A helical minibinder against an Acidobacteriota outer membrane beta-barrel protein

The starting design is a 69-residue minibinder that lays two helices across the strands of its target, an outer membrane protein beta-barrel domain-containing protein from Acidobacteriota.

Target: MRCLGRLVLAAALASAAERAEAQGVGFTGGIGLDPSQAYVGTHVESPPLGGRIFFRPGIDGAFGGDESEAIIDVFFLYKLPLGTLSPWSIYQGTGPVVTIARANDQLHAHGGLAGVFGVGHKSGFFFEFKVSGGGGPSLRLGIGYTIRRQQP

Starting design: MKKLLRLLIEIVKIGYGIPMNYLMAEYARNGDGGIRARIRPEMRLVAFSSYVLLYFLKKMEDDLDDDHN

This is the structural model for those sequences.
């Protein structure tokens, strides 16, 4: 048996970050509900595509209860600063989602739509919730941090 | 759970209004031109993402009501 899926996923994430010239990489962790699970994940964030629209593809791993799954969501986000002096912004977005679950040594994939709403800080900290159809948790509540492209 | 879903629904309703009001004000201030081309995709994204968020949150709330009865 080959772990081809893990290698392809790693290569795809690295290639997407390089080709998209991402402005940041984010990490998230939290809880999933319906069913109850924990999740961790990572995403890359594009520079603005025009106006206040951003592209944020990502992958979460959810686990708990009877199953584990990978959740690939691709969001288009609108971000709005809460004021010229405020370090906070709200954001919301939507896009396709694919959930890949392992059951009985087989991989099953389900597709759907997902939505996200969150609040982010200039430092990179954010709090968000995601809703989705398909095979994973219907609701994900998470916090995280986005490291934006700056001189390291 | 139901209290959480209700809170999230209200957050989306408020969050929808803030970006939409901002975009409507930008459109009204500038009228047509290059900003119109940019604002239309932003308005569509805000509207559609709000629809997706509310659809799934209300679906989850309705599922809890069925279980509660």
């Amino acid at each position: 048996m080959r772990c081809l899926g893990r290698l392809v996923l790693a290569a795809a994430l690295a290639s997407a970050a390089e080709r998209a010239e991402a402005q940041g990489v984010g990490f998230t962790g939290g809880i999933g509900l319906d069913p109850s699970q924990a999740y961790v994940g990572t995403h890359v964030e594009s520079p603005p595509l025009g106006g206040r629209i951003f592209f944020r593809p990502g992958i979460d791993g959810a686990f708990g209860g009877d199953e584990s799954e990978a959740i690939i969501d691709v969001f288009f986000l609108y971000k709005l600063p809460l004021g010229t002096l405020s370090p906070w912004s709200i954001y919301q977005g939507t896009g396709p989602v694919v959930t890949i679950a392992r059951a009985n040594d087989q991989l099953h994939a389900h597709g759907g739509l997902a939505g996200v709403f969150g609040v982010g800080h200039k430092s990179g900290f954010f709090f968000e919730f995601k809703v989705s159809g398909g095979g994973g948790p219907s609701l994900r509540l998470g916090i995280g941090y986005t490291i934006r492209r700056q001189q390291p | 759970m139901k209290k959480l879903l209700r809170l999230l629904i209200e957050i989306v309703k408020i969050g929808y209004g803030i970006p939409m009001n901002y975009l409507m004000a930008e459109y009204a201030r500038n009228g047509d031109g290059g900003i119109r081309a940019r604002i239309r995709p932003e308005m569509r994204l805000v509207a559609f993402s709000s629809y997706v968020l509310l659809y799934f949150l209300k679906k989850m709330e309705d599922d809890l009501d069925d279980d509660h009865n």

On the binder's first helix, Leu8, Ile11 and Val12 cover the target's Phe117, Phe129 and Leu139, while Ile18, Pro19, Tyr22 and Leu23 gather around its Tyr78, Leu80 and Ile90. The second helix runs from Glu42, beside the target's Arg52, to Met60, against the target's Leu139. Along the way, Ser49, Ser50 and the backbone of Val46 hydrogen-bond to the target's Gln92. All structures and binding effects here are computed estimates that experiments would have to confirm. Each round makes substitutions in the working design, the best so far, and is compared with it.

Round one, M60L+L64A, comes out about level in the prediction and is not kept. Late in the second helix, Met60 rests on the target's Ser138 and Leu139; leucine keeps Ser138 and trades Leu139 for Asp34. Position 64 has no lasting contact before or after. This end seems to tolerate a modest hydrophobic exchange.

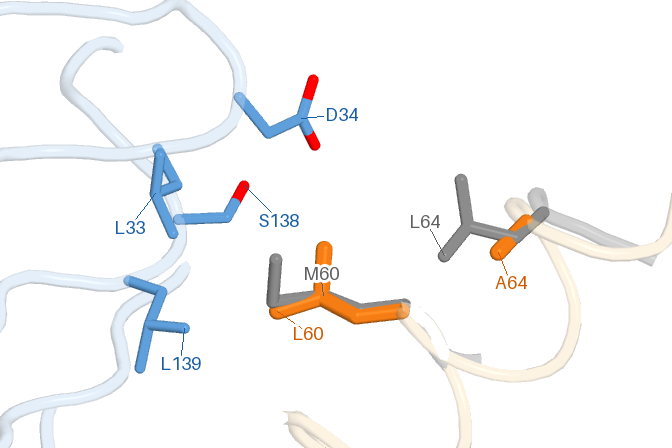
M60L+L64A near the target's Asp34, Ser138 and Leu139, with old side chains in gray, new ones in orange and target residues in blue. These views use one predicted model apiece and draw its polar contacts as dashes; the text goes by what most predictions agree on, which may be fewer bonds.

With R38K+L53W, round two falls far behind in the prediction, and no reliable binding arrangement emerges. The binder's Arg38 only grazes the target's Gly51, but its Leu53 lies on the target's Gly115, Val116, Phe117, Phe129 and Val131. Tryptophan may be too bulky there, though the paired changes cannot be separated.

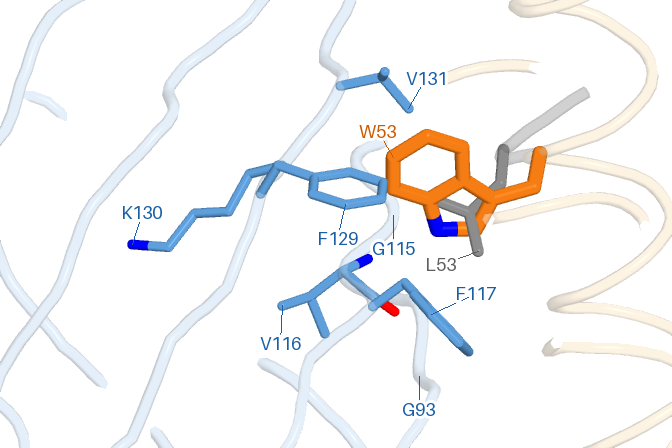
L53W among the target's Gly115, Phe117, Phe129 and Val131.

Round three, P19K+E42W, also comes out far behind, without a dependable model of the complex. Lysine puts a charge where Pro19 met the target's Tyr78, Leu80 and Ile90. Tryptophan removes the carboxylate of Glu42, which hydrogen-bonded to the backbone of the target's Arg52. Either could be costly.

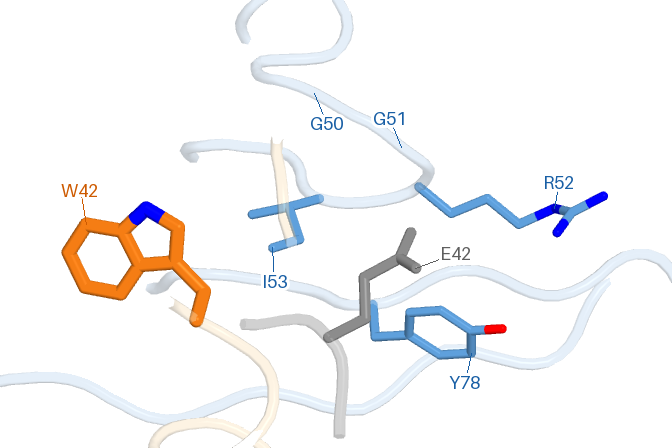
E42W laid onto the earlier design's pose, beside the target's Arg52, Ile53 and Tyr78.

In round four, P19N+L45F comes out far ahead in the prediction and becomes the working design. Asn19 gives up proline's contacts with the target's Leu80 and Ile90, but stays on Tyr78 and adds a hydrogen bond to Gln92. In the second helix, Phe45 retains leucine's hold on the target's Ile53, Phe76, Leu77 and Tyr78 and extends to Gly93 and Thr94. Glycine leaves an opening on a strand that a flat ring can cover. The binder's Glu42 meanwhile loses touch with the target's Gly51. Both substitutions plausibly help, and this round cannot divide the credit.

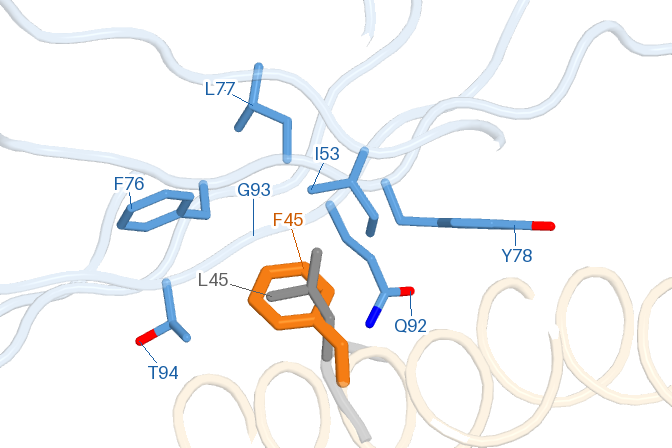
L45F against the target's Ile53, Phe76, Tyr78, Gly93 and Thr94.

S49T+L53K leaves round five far behind in the prediction, with no trustworthy placement on the target. Threonine keeps the hydroxyl with which Ser49 bonds to the target's Gln92, but adds a methyl close to Gly93 and Thr94. Lysine brings a charge to the nonpolar patch around the target's Phe117, probably the larger problem.

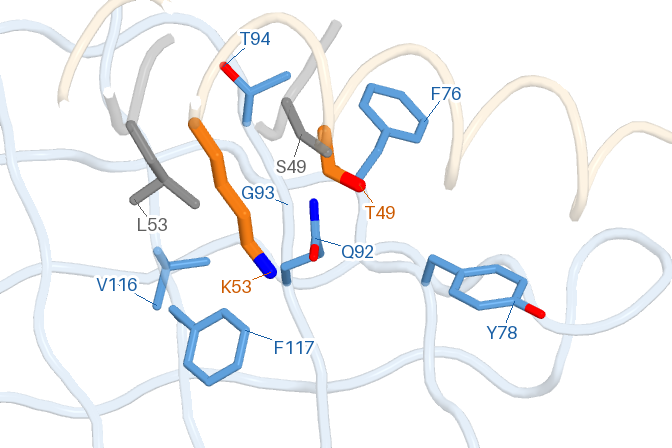
S49T+L53K laid onto the earlier design's pose, near the target's Gln92, Thr94 and Phe117.

Round six tries S50R+L57Q and comes out behind. The binder's Ser50 hydrogen-bonds to the target's Gln92, which the much longer arginine hardly reaches. Leu57 sits on the target's Val131, whereas glutamine only brushes Val131 and Phe129. The weaker predicted binding may reflect both the lost bond and the thinner hydrophobic cover.

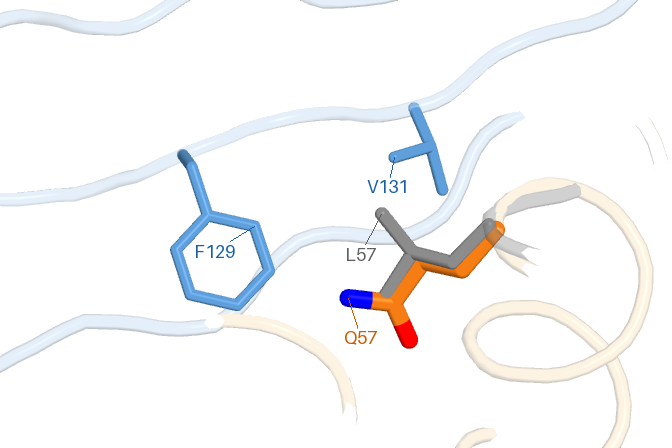
L57Q beside the target's Phe129 and Val131.

For F45H+L53H, round seven, the prediction is far behind, and the binder finds no convincing position. Phe45 had covered the target's Phe76 and Tyr78, and Leu53 its Val116 and Phe117. Histidine offers a ring at each site, but its polar nitrogens likely find few partners there.

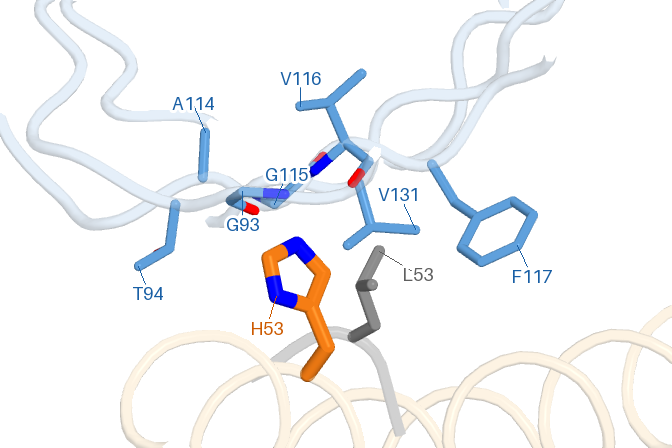
L53H laid onto the earlier design's pose, near the target's Gly115, Val116 and Phe117.

Round eight, I18Y+N19W, ends up behind in the prediction. On the first helix, Tyr18 keeps isoleucine's contact with the target's Ile90, adds Leu80 and hydrogen-bonds to the backbone of Pro81. Trp19 spreads over the target's Tyr78 to Leu80 and Ile90 to Gln92, but lacks asparagine's hydrogen bond to Gln92. Nearby, the binder's Tyr22 lets go of the target's Arg52, while Glu42 leaves the target's Ile53 and gains a salt bridge to Arg52 and a hydrogen bond to Tyr78. The broader contact may not repay the lost bond and the rearrangement.

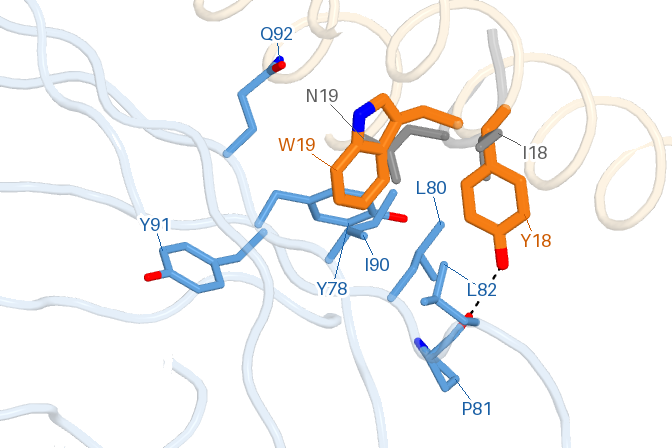
I18Y+N19W by the target's Tyr78, Leu80, Pro81, Ile90 and Gln92.

In round nine, F45P+F48L lands far behind, and the modelled placement becomes uncertain. Proline removes the ring spanning the target's Phe76, Tyr78 and Gly93 and may also distort the second helix. Leucine shrinks the side chain that Phe48 rested on the target's Thr94.

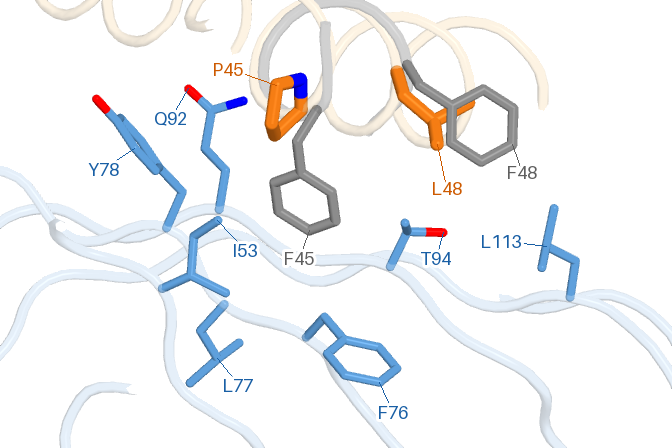
F45P+F48L near the target's Phe76, Tyr78 and Thr94.

N19W+R38H puts round ten far behind in the prediction, with no credible docked structure. Tryptophan again displaces the asparagine bonded to the target's Gln92, and histidine replaces an arginine now resting on the target's Gly51. Trp19 appears in both this setback and round eight, which casts suspicion on it without isolating it.

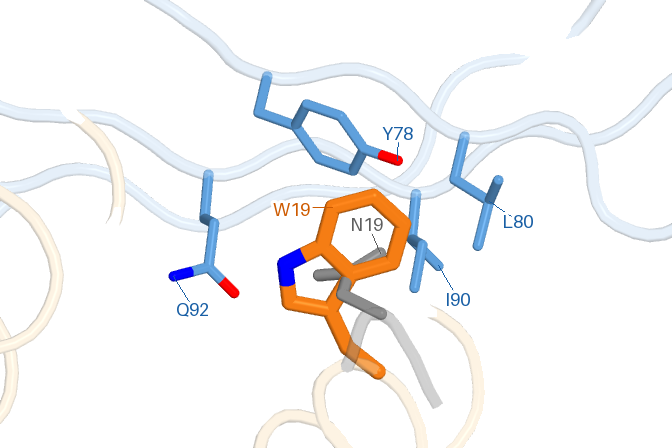
N19W laid onto the earlier design's pose, beside the target's Tyr78, Leu80, Ile90 and Gln92.

Round eleven, P41A+S50T, comes out ahead in the prediction and is carried forward as the working design. Neither Pro41 nor Ala41 holds a steady contact, and Thr50 makes the same hydrogen bond to the target's Gln92 as serine did. The contacts therefore do not explain the gain. Alanine may steady the second helix, but that is conjecture.

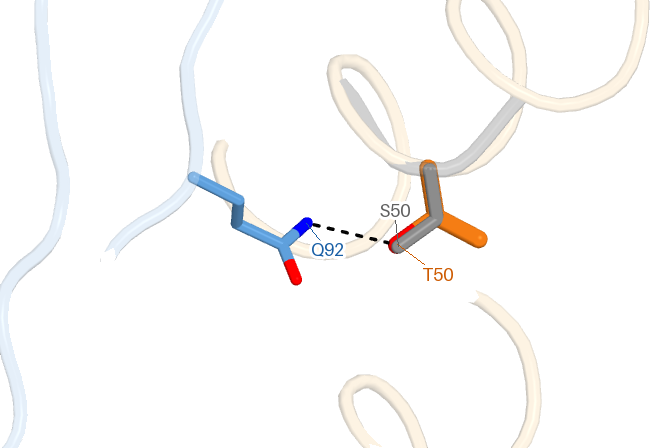
S50T next to the target's Gln92.

R38M+F45L, in round twelve, is predicted to come out about even, so the working design stands. Met38 keeps arginine's contact with the target's Gly51 and adds Gly50. Leu45 withdraws from the target's Gly93 and Thr94, and the binder's Phe56 loses the target's Leu113. Either methionine offsets a loss, or leucine serves about as well as phenylalanine, in which case round four owes more to Asn19.

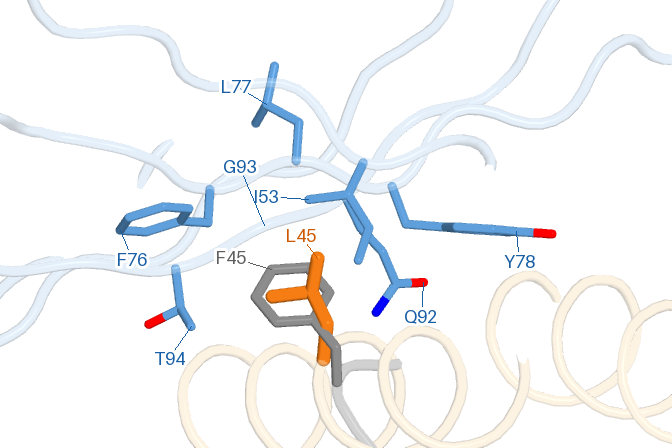
F45L against the target's Ile53, Phe76, Leu77 and Tyr78.

Round thirteen makes L23A+R38N and slips behind in the prediction. Both side chains get shorter: Ala23 scarcely reaches the target's Tyr78, on which leucine packed, and Asn38 loses arginine's contact with the target's Gly51. These outer positions seem to contribute, although their shares are unknown.

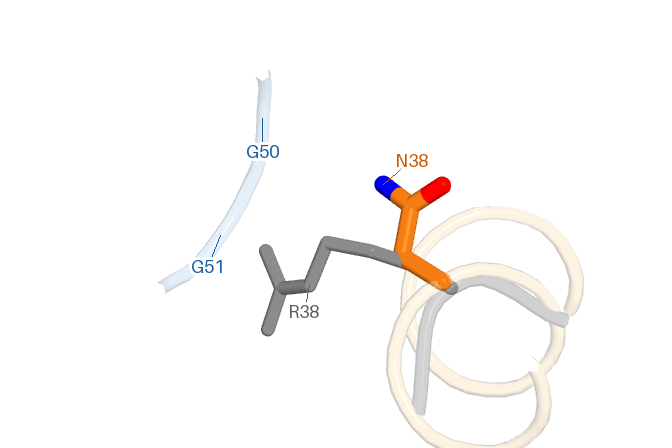
R38N near the target's Gly50 and Gly51.

With L4N+L53F, round fourteen comes out far behind. Early in the first helix, Leu4 only skimmed the target's Leu33, Leu139 and Leu141, and asparagine makes no stable contact. Phe53 keeps leucine's contacts with the target's Gly115, Val116 and Phe117 and adds Phe129 and Val131. The binder's Val12 gains the target's Phe117, while its Val52 loses Thr94. These contacts do not account for so large a predicted drop; the ring may strain the fit, or Leu4 may support the binder's fold.

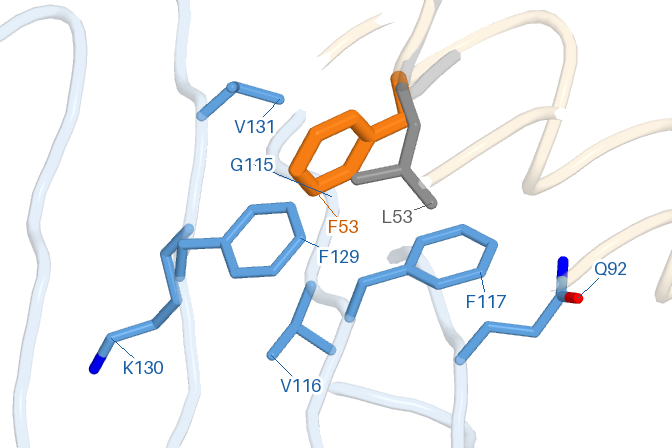
L53F among the target's Gly115, Phe117, Phe129 and Val131.

The prediction places round fifteen, G15S+L57E, behind. Ser15 packs against the target's Phe117, which glycine barely met, but the binder's Ile18 comes off the target's Ile90. Glu57 only grazes the target's Phe129 and Val131, where leucine sat firmly on Val131, and the binder's Arg38 moves close to the like-charged target Arg52. As in round six, a polar residue at 57 appears to cover this nonpolar spot poorly.

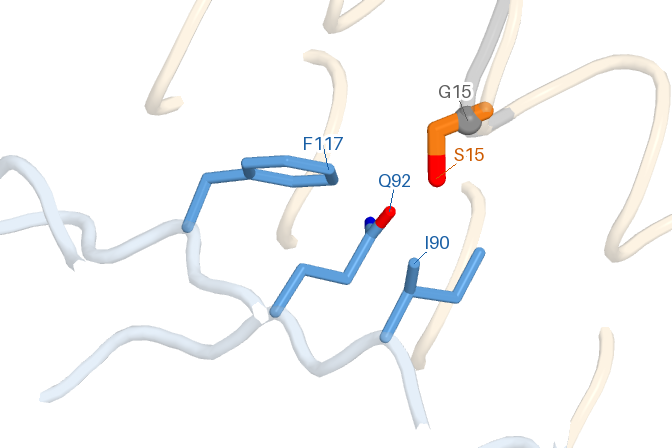
G15S near the target's Ile90, Gln92 and Phe117.

Round sixteen, F45N+L57K, comes out far behind in the prediction, and no bound arrangement can be trusted. A small amide replaces the ring on the target's Phe76 and Tyr78, and a charged chain replaces the leucine on its Val131. Losing hydrophobic packing at both sites is the likely cause.

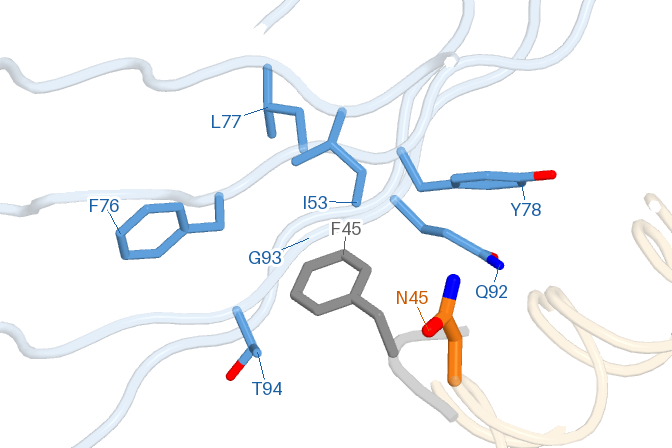
F45N near the target's Ile53, Phe76, Tyr78 and Thr94.

The best design overall is the one from round eleven, carrying P19N+P41A+L45F+S50T. It comes out far ahead of the start in the prediction, with a confidently modelled interface.

Final design: MKKLLRLLIEIVKIGYGINMNYLMAEYARNGDGGIRARIRAEMRFVAFSTYVLLYFLKKMEDDLDDDHN

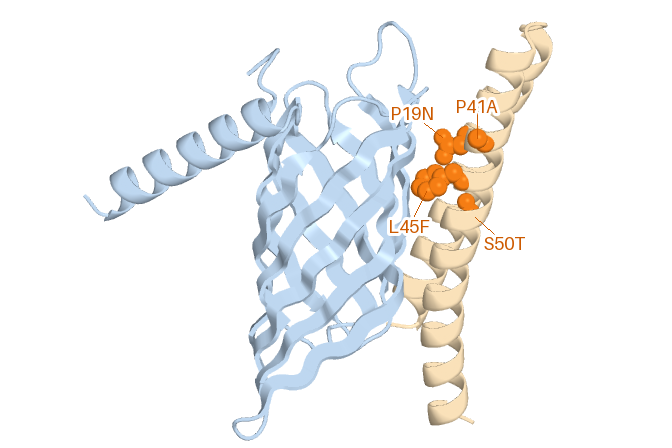
The whole final complex, with the target in pale blue, the binder in pale orange and side chains that differ from the start as orange spheres.

For this target, the predictions favor hydrophobic packing along the strands, arranged around hydrogen bonds to its Gln92. Binder position 45 suits phenylalanine or leucine against the target's Phe76 and Tyr78. Leucine is favored at binder position 53, over the target's Gly115 to Phe117, and at 57, on Val131. Around Gln92, the favored binder residues are small and polar: asparagine at 19, serine at 49 and threonine or serine at 50. Binder Leu23 and a long side chain at 38 appear worth retaining, while positions 60 and 64 seem more forgiving.

Because every substitution was tested with a partner, these preferences remain inferences. The predictions argue against polar or charged residues at binder positions 45, 53 and 57, proline at 45, aromatic rings at 53, and long or bulky side chains at 19 and 50, even when a larger residue touches more of the target.